# Side-chain swaps in a minibinder against a RelE/ParE family toxin

The target was a type II toxin-antitoxin system RelE/ParE family toxin from *Lentilactobacillus kefiri*.

Target sequence: MEKYELLYTDSFANSLDTFISDWKKLKLSQKKIDQYVQKIFELVHSLEYFSDRFADVTDLYQFDQRTRRILIGRQYAIMYRVDQKSRRVYVGSLVSQTQMNFKF

Starting binder sequence: MSSEEASASEKNLKVMIRILRRILQNAQEEVRQAEEKGASKEEVEDLLNFASYIKPLIERVLAQFPGSEELQELYKQIEEVIKTLDRMLKRFQ

Co-folded model of the target and the binder:
Amino acid sequence: MEKYELLYTDSFANSLDTFISDWKKLKLSQKKIDQYVQKIFELVHSLEYFSDRFADVTDLYQFDQRTRRILIGRQYAIMYRVDQKSRRVYVGSLVSQTQMNFKF
Amino acid sequence: MSSEEASASEKNLKVMIRILRRILQNAQEEVRQAEEKGASKEEVEDLLNFASYIKPLIERVLAQFPGSEELQELYKQIEEVIKTLDRMLKRFQ
């Protein structure tokens, strides 16, 4: 099983910060916020060994590079891209599943 | 290491430090609130469980960049968070 290096983008950091801030504004319990953060990292870390596991959404969102999506329940998703040549996974935006416009 | 590879590693380190700092700052604020206002045993246990998950995340990045003074500081900070929460839990025994 090939291990890929995870590289986190500014988009991931920015979107995670926004979601945490929005969850606090919505008065979600700290336990629920922490559970979401933990789930996000568990799923992202799985990409080290299972980078081709999740659906290709390149055409769905009209990306100019091959892009895959991890669904988190019914509400959220994480975008990522695999560079097989360098054995790297680029972790992109965290988005809501109702969001139609976003950048990687 | 090529120039492109070195730049990507430096960028990733900066992004990870930013993420971890944000998460750690939130944990520190929750601990301060728990100390100031009091917290139930369950609330302190929940905070400790999350902090105990975050510590390995910091260790993972620190293993990749062991000379990073910023990661070393974040690691010291999560250790202090865990130590504080452990002390708070002992008050319920």

All structures and effects described here were predicted by computation, and none was measured in an experiment.

## Design 1: Glu30→Gln and Tyr53→Arg

The starting binder served as the first template, meaning the best design so far. Swapping Glu30→Gln in helix 1 and Tyr53→Arg in helix 2 was expected to reduce affinity greatly.

Binder position 30 lost its salt bridge to target Lys24. Tyr53 had rested against target Gln38, Phe41 and Glu42, whereas arginine kept Gln38 and formed a salt bridge with Glu42 but left Phe41. The new charge pair may have been a poor substitute for aromatic packing, although either swap could have caused the decline. Neither was kept.

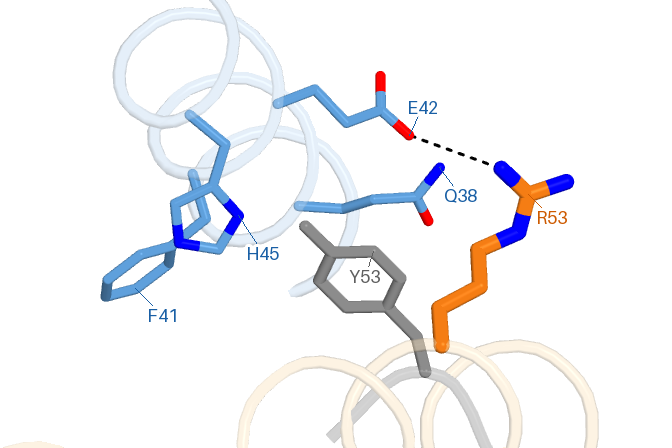
Tyr53→Arg, with the old side chain in gray, the new one in orange, and target Gln38, Phe41, Glu42 and His45 in blue. Each close-up shows one of several predicted models, with close polar atoms joined by dashes; a bond that most other predictions lack is treated as absent in the text.

## Design 2: Phe50→His

The single swap Phe50→His, in helix 2, was expected to reduce affinity sharply.

Phenylalanine had lain against target Asp34 and Val37. Histidine hydrogen-bonded to target Gln30 and Asp34 but no longer reached Val37. Packing also changed elsewhere: binder Met16 gained target Phe41, for example, while binder Ile19 lost it. Polar groups must shed water to bond at an interface, so the new hydrogen bonds probably could not repay the lost nonpolar contact. The template retained Phe50.

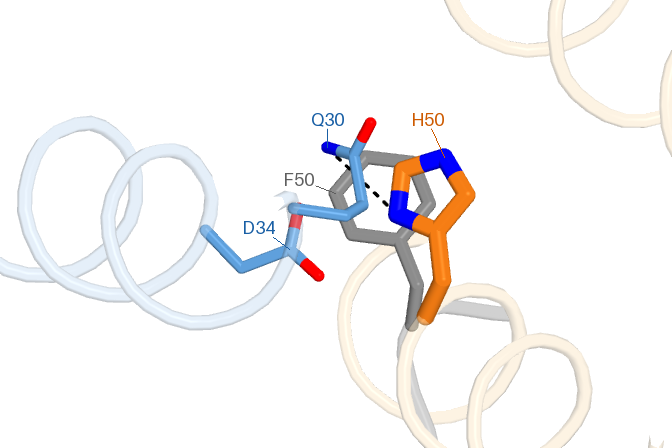
Phe50→His beside target Gln30 and Asp34, with the old binder superimposed on the new pose.

## Design 3: Arg18→His

With Arg18→His in helix 1, a large reduction in affinity was predicted.

Arginine had formed a salt bridge with target Asp10, touched Ala13 and hydrogen-bonded to Asn14. Histidine exchanged all of these for a hydrogen bond to target Asp17. Its shorter, stiffer and mostly uncharged side chain apparently could not reach the original partners, and the swap was discarded.

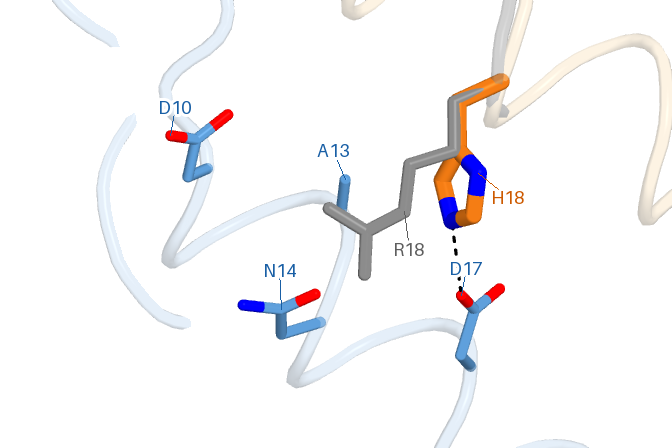
Arg18→His with target Asp10, Ala13, Asn14 and Asp17.

## Design 4: Tyr53→Phe

Tyr53→Phe, in helix 2, was expected to leave affinity about the same.

Without its hydroxyl group, the ring lost contact with target Glu42 but stayed against Gln38 and Phe41. This suggested that the ring supplied most of the residue's contribution. Binder Arg22 also came close to the similarly charged target Lys24, with no evident net cost. The template was unchanged.

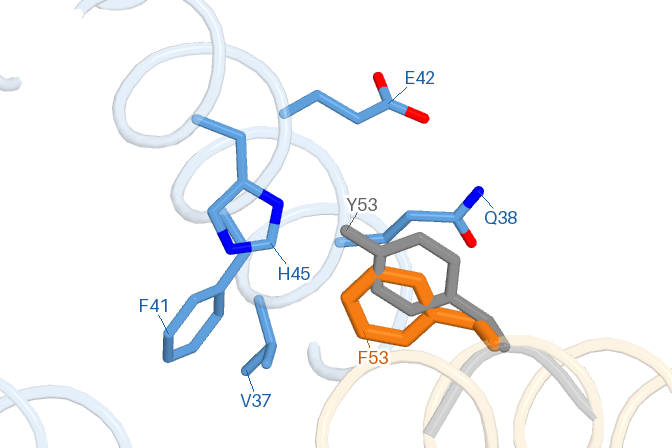
Tyr53→Phe among target Val37, Gln38, Phe41, Glu42 and His45.

## Design 5: Glu42→Arg and Arg60→Ile

Together, the helix 2 swaps Glu42→Arg and Arg60→Ile were expected to reduce affinity substantially.

Binder Glu42 had only grazed target Lys31, and arginine placed a positive charge beside that lysine. Arg60 had leaned on target His45 and formed a salt bridge with Glu48, while isoleucine found no lasting partner. Both charge repulsion and the lost bridge were plausible causes, but their shares could not be separated. The pair was dropped.

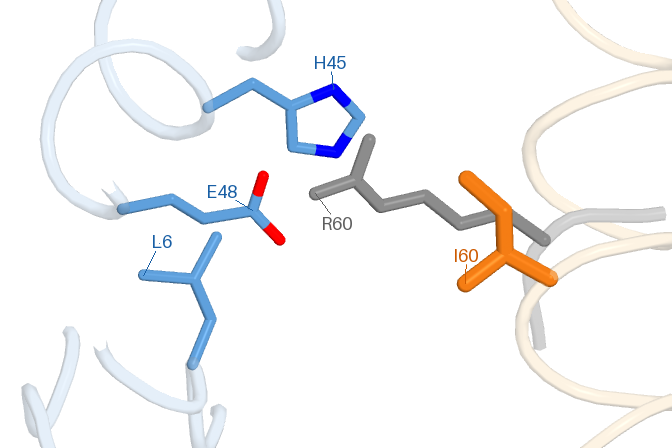
Arg60→Ile with target Leu6, His45 and Glu48.

## Design 6: Ala8→Asp and Arg22→Gln

Combining Ala8→Asp with Arg22→Gln, both in helix 1, was expected to reduce affinity.

Ala8 had made no persistent contact, and aspartate added a salt bridge to target Arg88. Glutamine at position 22 still touched target Asp17, but gave up arginine's salt bridge to it, along with the packing against Ile20 and the hydrogen bond to Ser21. Those losses may have outweighed the new bridge, though neither swap was tested alone. The template stood.

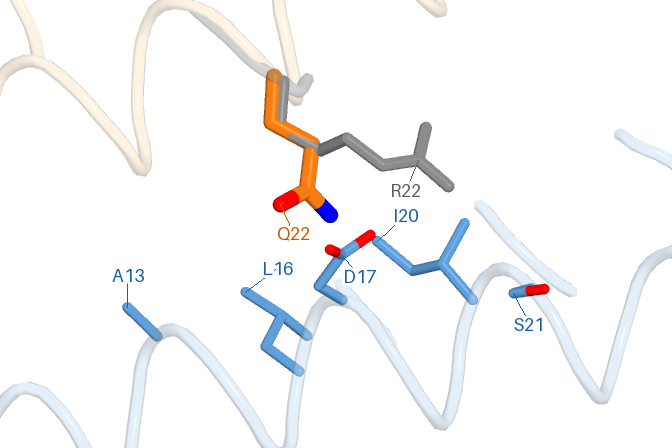
Arg22→Gln near target Ala13, Leu16, Asp17, Ile20 and Ser21.

## Design 7: Phe50→His and Arg60→Lys

When Phe50→His was paired with Arg60→Lys in helix 2, predicted affinity fell far below that of the template.

Histidine again traded target Val37 for hydrogen bonds to Gln30 and Asp34. Lysine stayed against target His45 but, despite its positive charge, did not keep the salt bridge to Glu48. The binder also shifted on the target. Because Phe50→His had been very costly alone, this design said little about the cost of lysine. Both swaps were set aside.

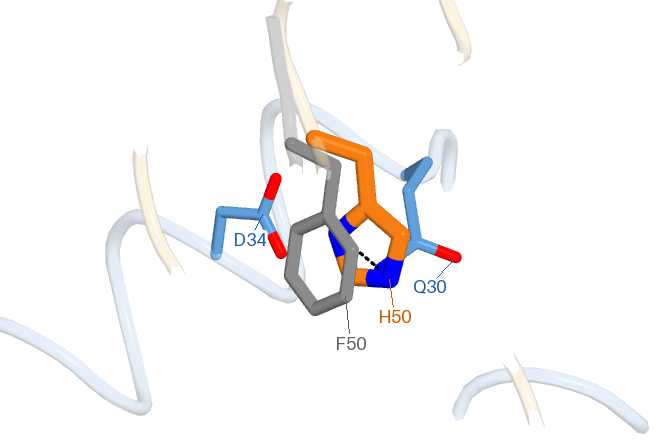
Phe50→His with target Gln30 and Asp34, the old binder overlaid on the new pose.

## Design 8: Phe50→Leu and Leu57→Gln

Phe50→Leu and Leu57→Gln, both in helix 2, were expected to reduce affinity strongly.

Leucine at position 50 touched target Asp34 and Gln38 but missed Val37, as histidine had. Glutamine at position 57 replaced nonpolar contact with target Phe41 by a hydrogen bond to His45. Poorer coverage of these hydrophobic target residues was a likely explanation, without either swap being singled out. Neither entered the template.

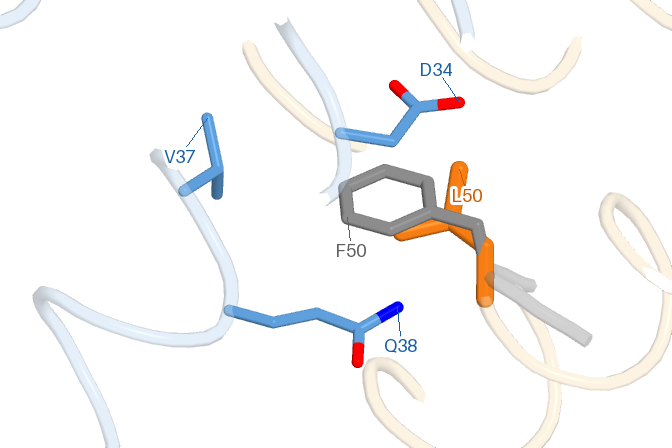
Phe50→Leu beside target Asp34, Val37 and Gln38.

## Design 9: Ala8→Ile and Val15→Ile

In helix 1, Ala8→Ile and Val15→Ile were together expected to enhance affinity.

Ile8 reached target Leu7 from a position that had lacked a stable partner. Ile15 preserved valine's contacts with target Tyr8 and Thr9 and extended to Asp10. The larger nonpolar side chains probably buried more surface while leaving the existing interactions in place, although the gain could be assigned only to the pair. This design became the template.

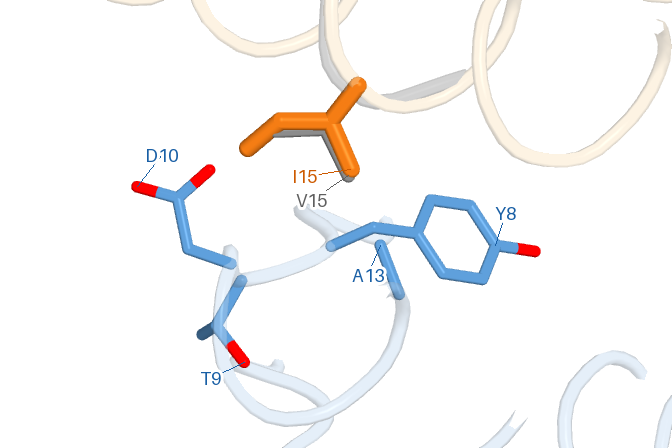
Val15→Ile with target Tyr8, Thr9, Asp10 and Ala13.

## Design 10: Asn26→Leu

Made on the new template, the helix 1 swap Asn26→Leu was expected to enhance affinity further.

In that template, asparagine only brushed target Lys24 and Gln30. Leucine settled against target Ile20 and Ile33, which suggested that a nonpolar side chain of similar size suited this patch better. Binder Gln33 also gained a hydrogen bond to target Gln30. The improvement came despite like charges drawing together, with binder Arg22 near target Lys24 and binder Glu30 near target Asp34. Leu26 joined Ile8 and Ile15 in the template.

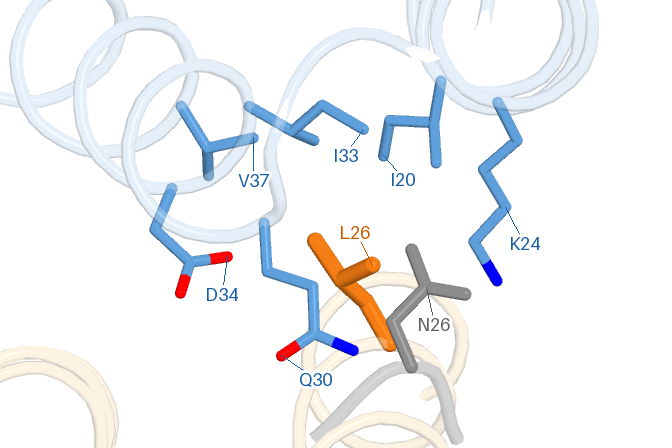
Asn26→Leu among target Ile20, Lys24, Gln30, Ile33, Asp34 and Val37.

## Design 11: Arg18→Gln

Little change in affinity was expected from Arg18→Gln in helix 1.

By this stage, Arg18 no longer formed a salt bridge with target Asp10. Glutamine reproduced its remaining contact with target Ala13 and its hydrogen bond to Asn14. Histidine had lost both in design 3, so these interactions may have mattered more than positive charge, although the two swaps were made on different templates. Arg18 was retained.

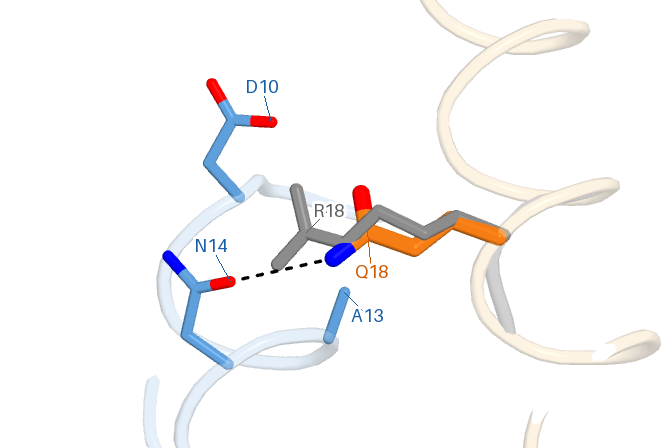
Arg18→Gln with target Asp10, Ala13 and Asn14.

## Design 12: Tyr53→Phe and Gln64→Glu

The helix 2 pair Tyr53→Phe and Gln64→Glu left predicted affinity essentially unchanged.

In this template, Tyr53 both touched target Glu42 and hydrogen-bonded to its backbone. Phenylalanine gave up those interactions but held on to target Gln38 and Phe41. Neither residue at position 64 engaged the target consistently. Elsewhere, binder Ile23 gained contact with target Leu16, and binder Arg22 lost its packing against target Asp17. The swaps were not carried forward.

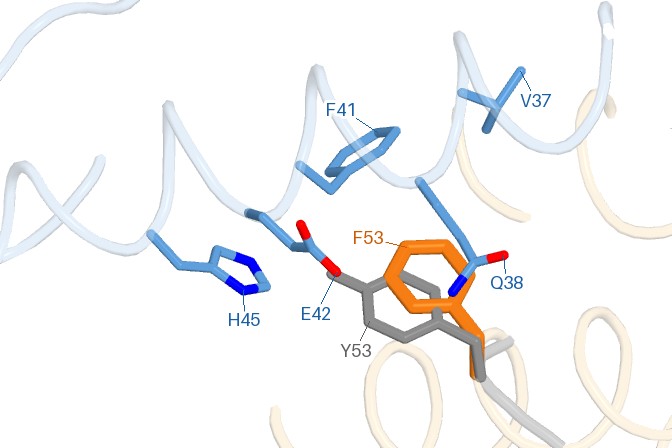
Tyr53→Phe beside target Val37, Gln38, Phe41, Glu42 and His45.

## Design 13: Tyr53→Phe

Alone on the same template, Tyr53→Phe was expected neither to enhance nor to reduce affinity appreciably.

The ring again stayed against target Gln38 and Phe41, and binder Ile23 again reached target Leu16. The hydroxyl's bond to the target backbone therefore seemed dispensable, or else was offset by the added packing. The template kept tyrosine.

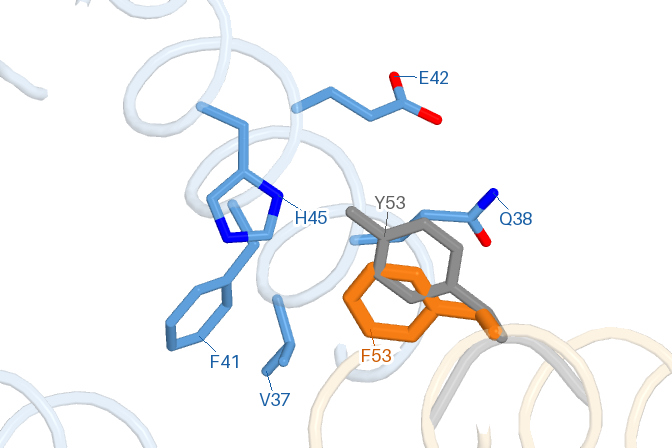
Tyr53→Phe and the surrounding target residues Val37, Gln38, Phe41, Glu42 and His45.

## Design 14: Gln33→Ser

After Gln33→Ser in helix 1, affinity was expected to remain much as before.

The shorter serine lost the hydrogen bond to target Gln30 and made only a glancing contact with it. That bond probably contributed little, as is common when water can satisfy the same polar groups. The swap was not adopted.

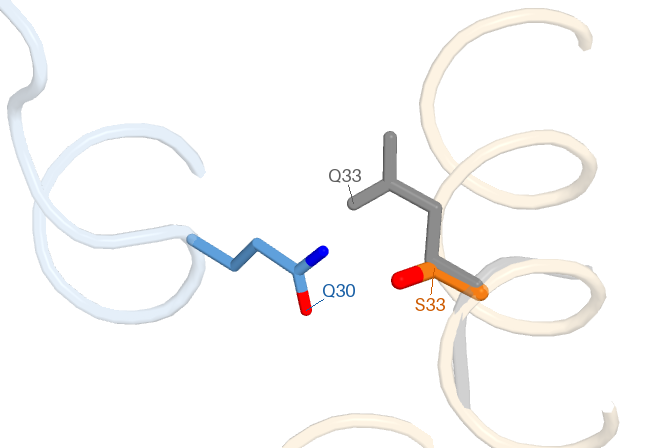
Gln33→Ser next to target Gln30.

## Design 15: Lys14→Arg

Lys14→Arg, in helix 1, was predicted to have no appreciable effect on affinity.

Neither side chain made sustained contact with the target, and the positive charge was conserved, so the swap had little apparent means of altering the interface. Lys14 stayed in the template.

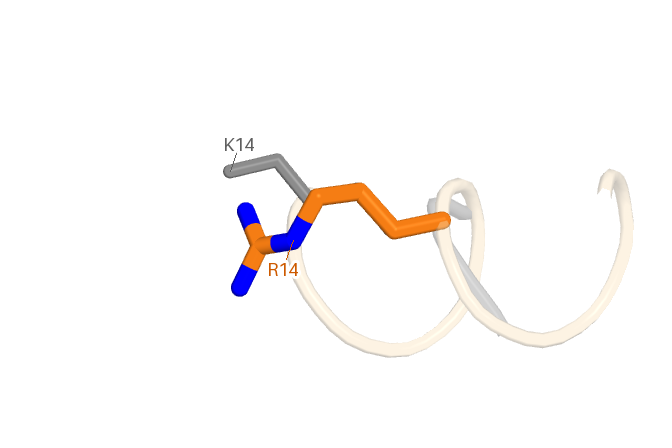
Lys14→Arg, with no target residue near enough to be shown.

## Design 16: Ser9→Lys and Tyr53→Phe

Ser9→Lys in helix 1, combined with Tyr53→Phe in helix 2, was expected to keep affinity roughly level.

Ser9 had no regular partner, whereas lysine formed a salt bridge with target Glu5 but also approached the positive target Arg88. Phenylalanine again kept target Gln38 and Phe41 and lost Glu42. Since Tyr53→Phe had been neutral alone, the attraction and repulsion at position 9 may have cancelled. The template was left as it was.

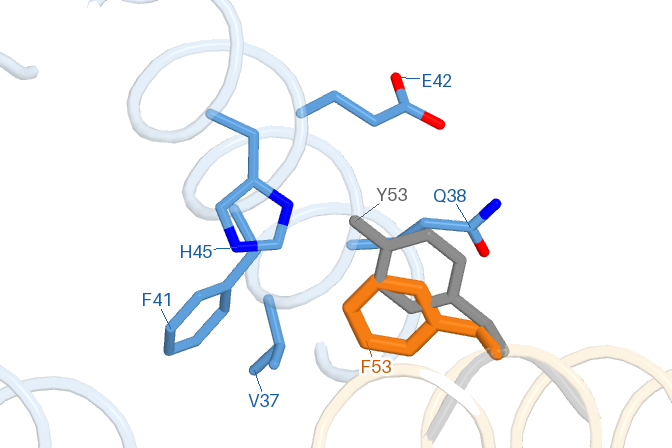
Tyr53→Phe with target Val37, Gln38, Phe41, Glu42 and His45.

## The final binder

Design 10 was the best overall, carrying Ala8→Ile, Val15→Ile and Asn26→Leu. Together, these swaps were expected to enhance affinity greatly over the starting binder, and the interface was modelled with confidence.

Final binder sequence: MSSEEASISEKNLKIMIRILRRILQLAQEEVRQAEEKGASKEEVEDLLNFASYIKPLIERVLAQFPGSEELQELYKQIEEVIKTLDRMLKRFQ

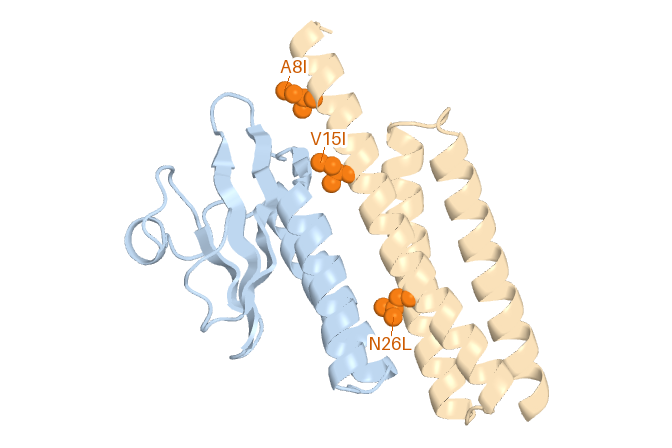
The final complex, with the target in pale blue, the binder in pale orange, and side chains that differ from the start as orange spheres.

## What the target wanted from a binder

Along helix 1, the predictions favored nonpolar side chains large enough to reach the target: Ile8 against target Leu7, introduced together with Ile15 against Tyr8, Thr9 and Asp10, and Leu26 against target Ile20 and Ile33. Binder Asn12, Met16, Ile19 and Ile23 also lined the interface but were never varied. Position 18 accepted arginine or glutamine, both of which reached target Ala13 and Asn14.

On helix 2, the predictions favored phenylalanine at position 50, over target Val37, and either tyrosine or phenylalanine at position 53, against target Gln38 and Phe41. Paired swaps gave less direct support for keeping binder Leu57 on target Phe41, and for the salt bridges from binder Arg22 and Arg60 to target Asp17 and Glu48, respectively.

The changes to avoid were histidine at position 18 or 50 and, more generally, swaps that surrendered packing against target Val37 or Phe41 for a polar interaction. New salt bridges did not improve any design in which a swapped residue formed one, whereas both predicted gains came with added nonpolar contact.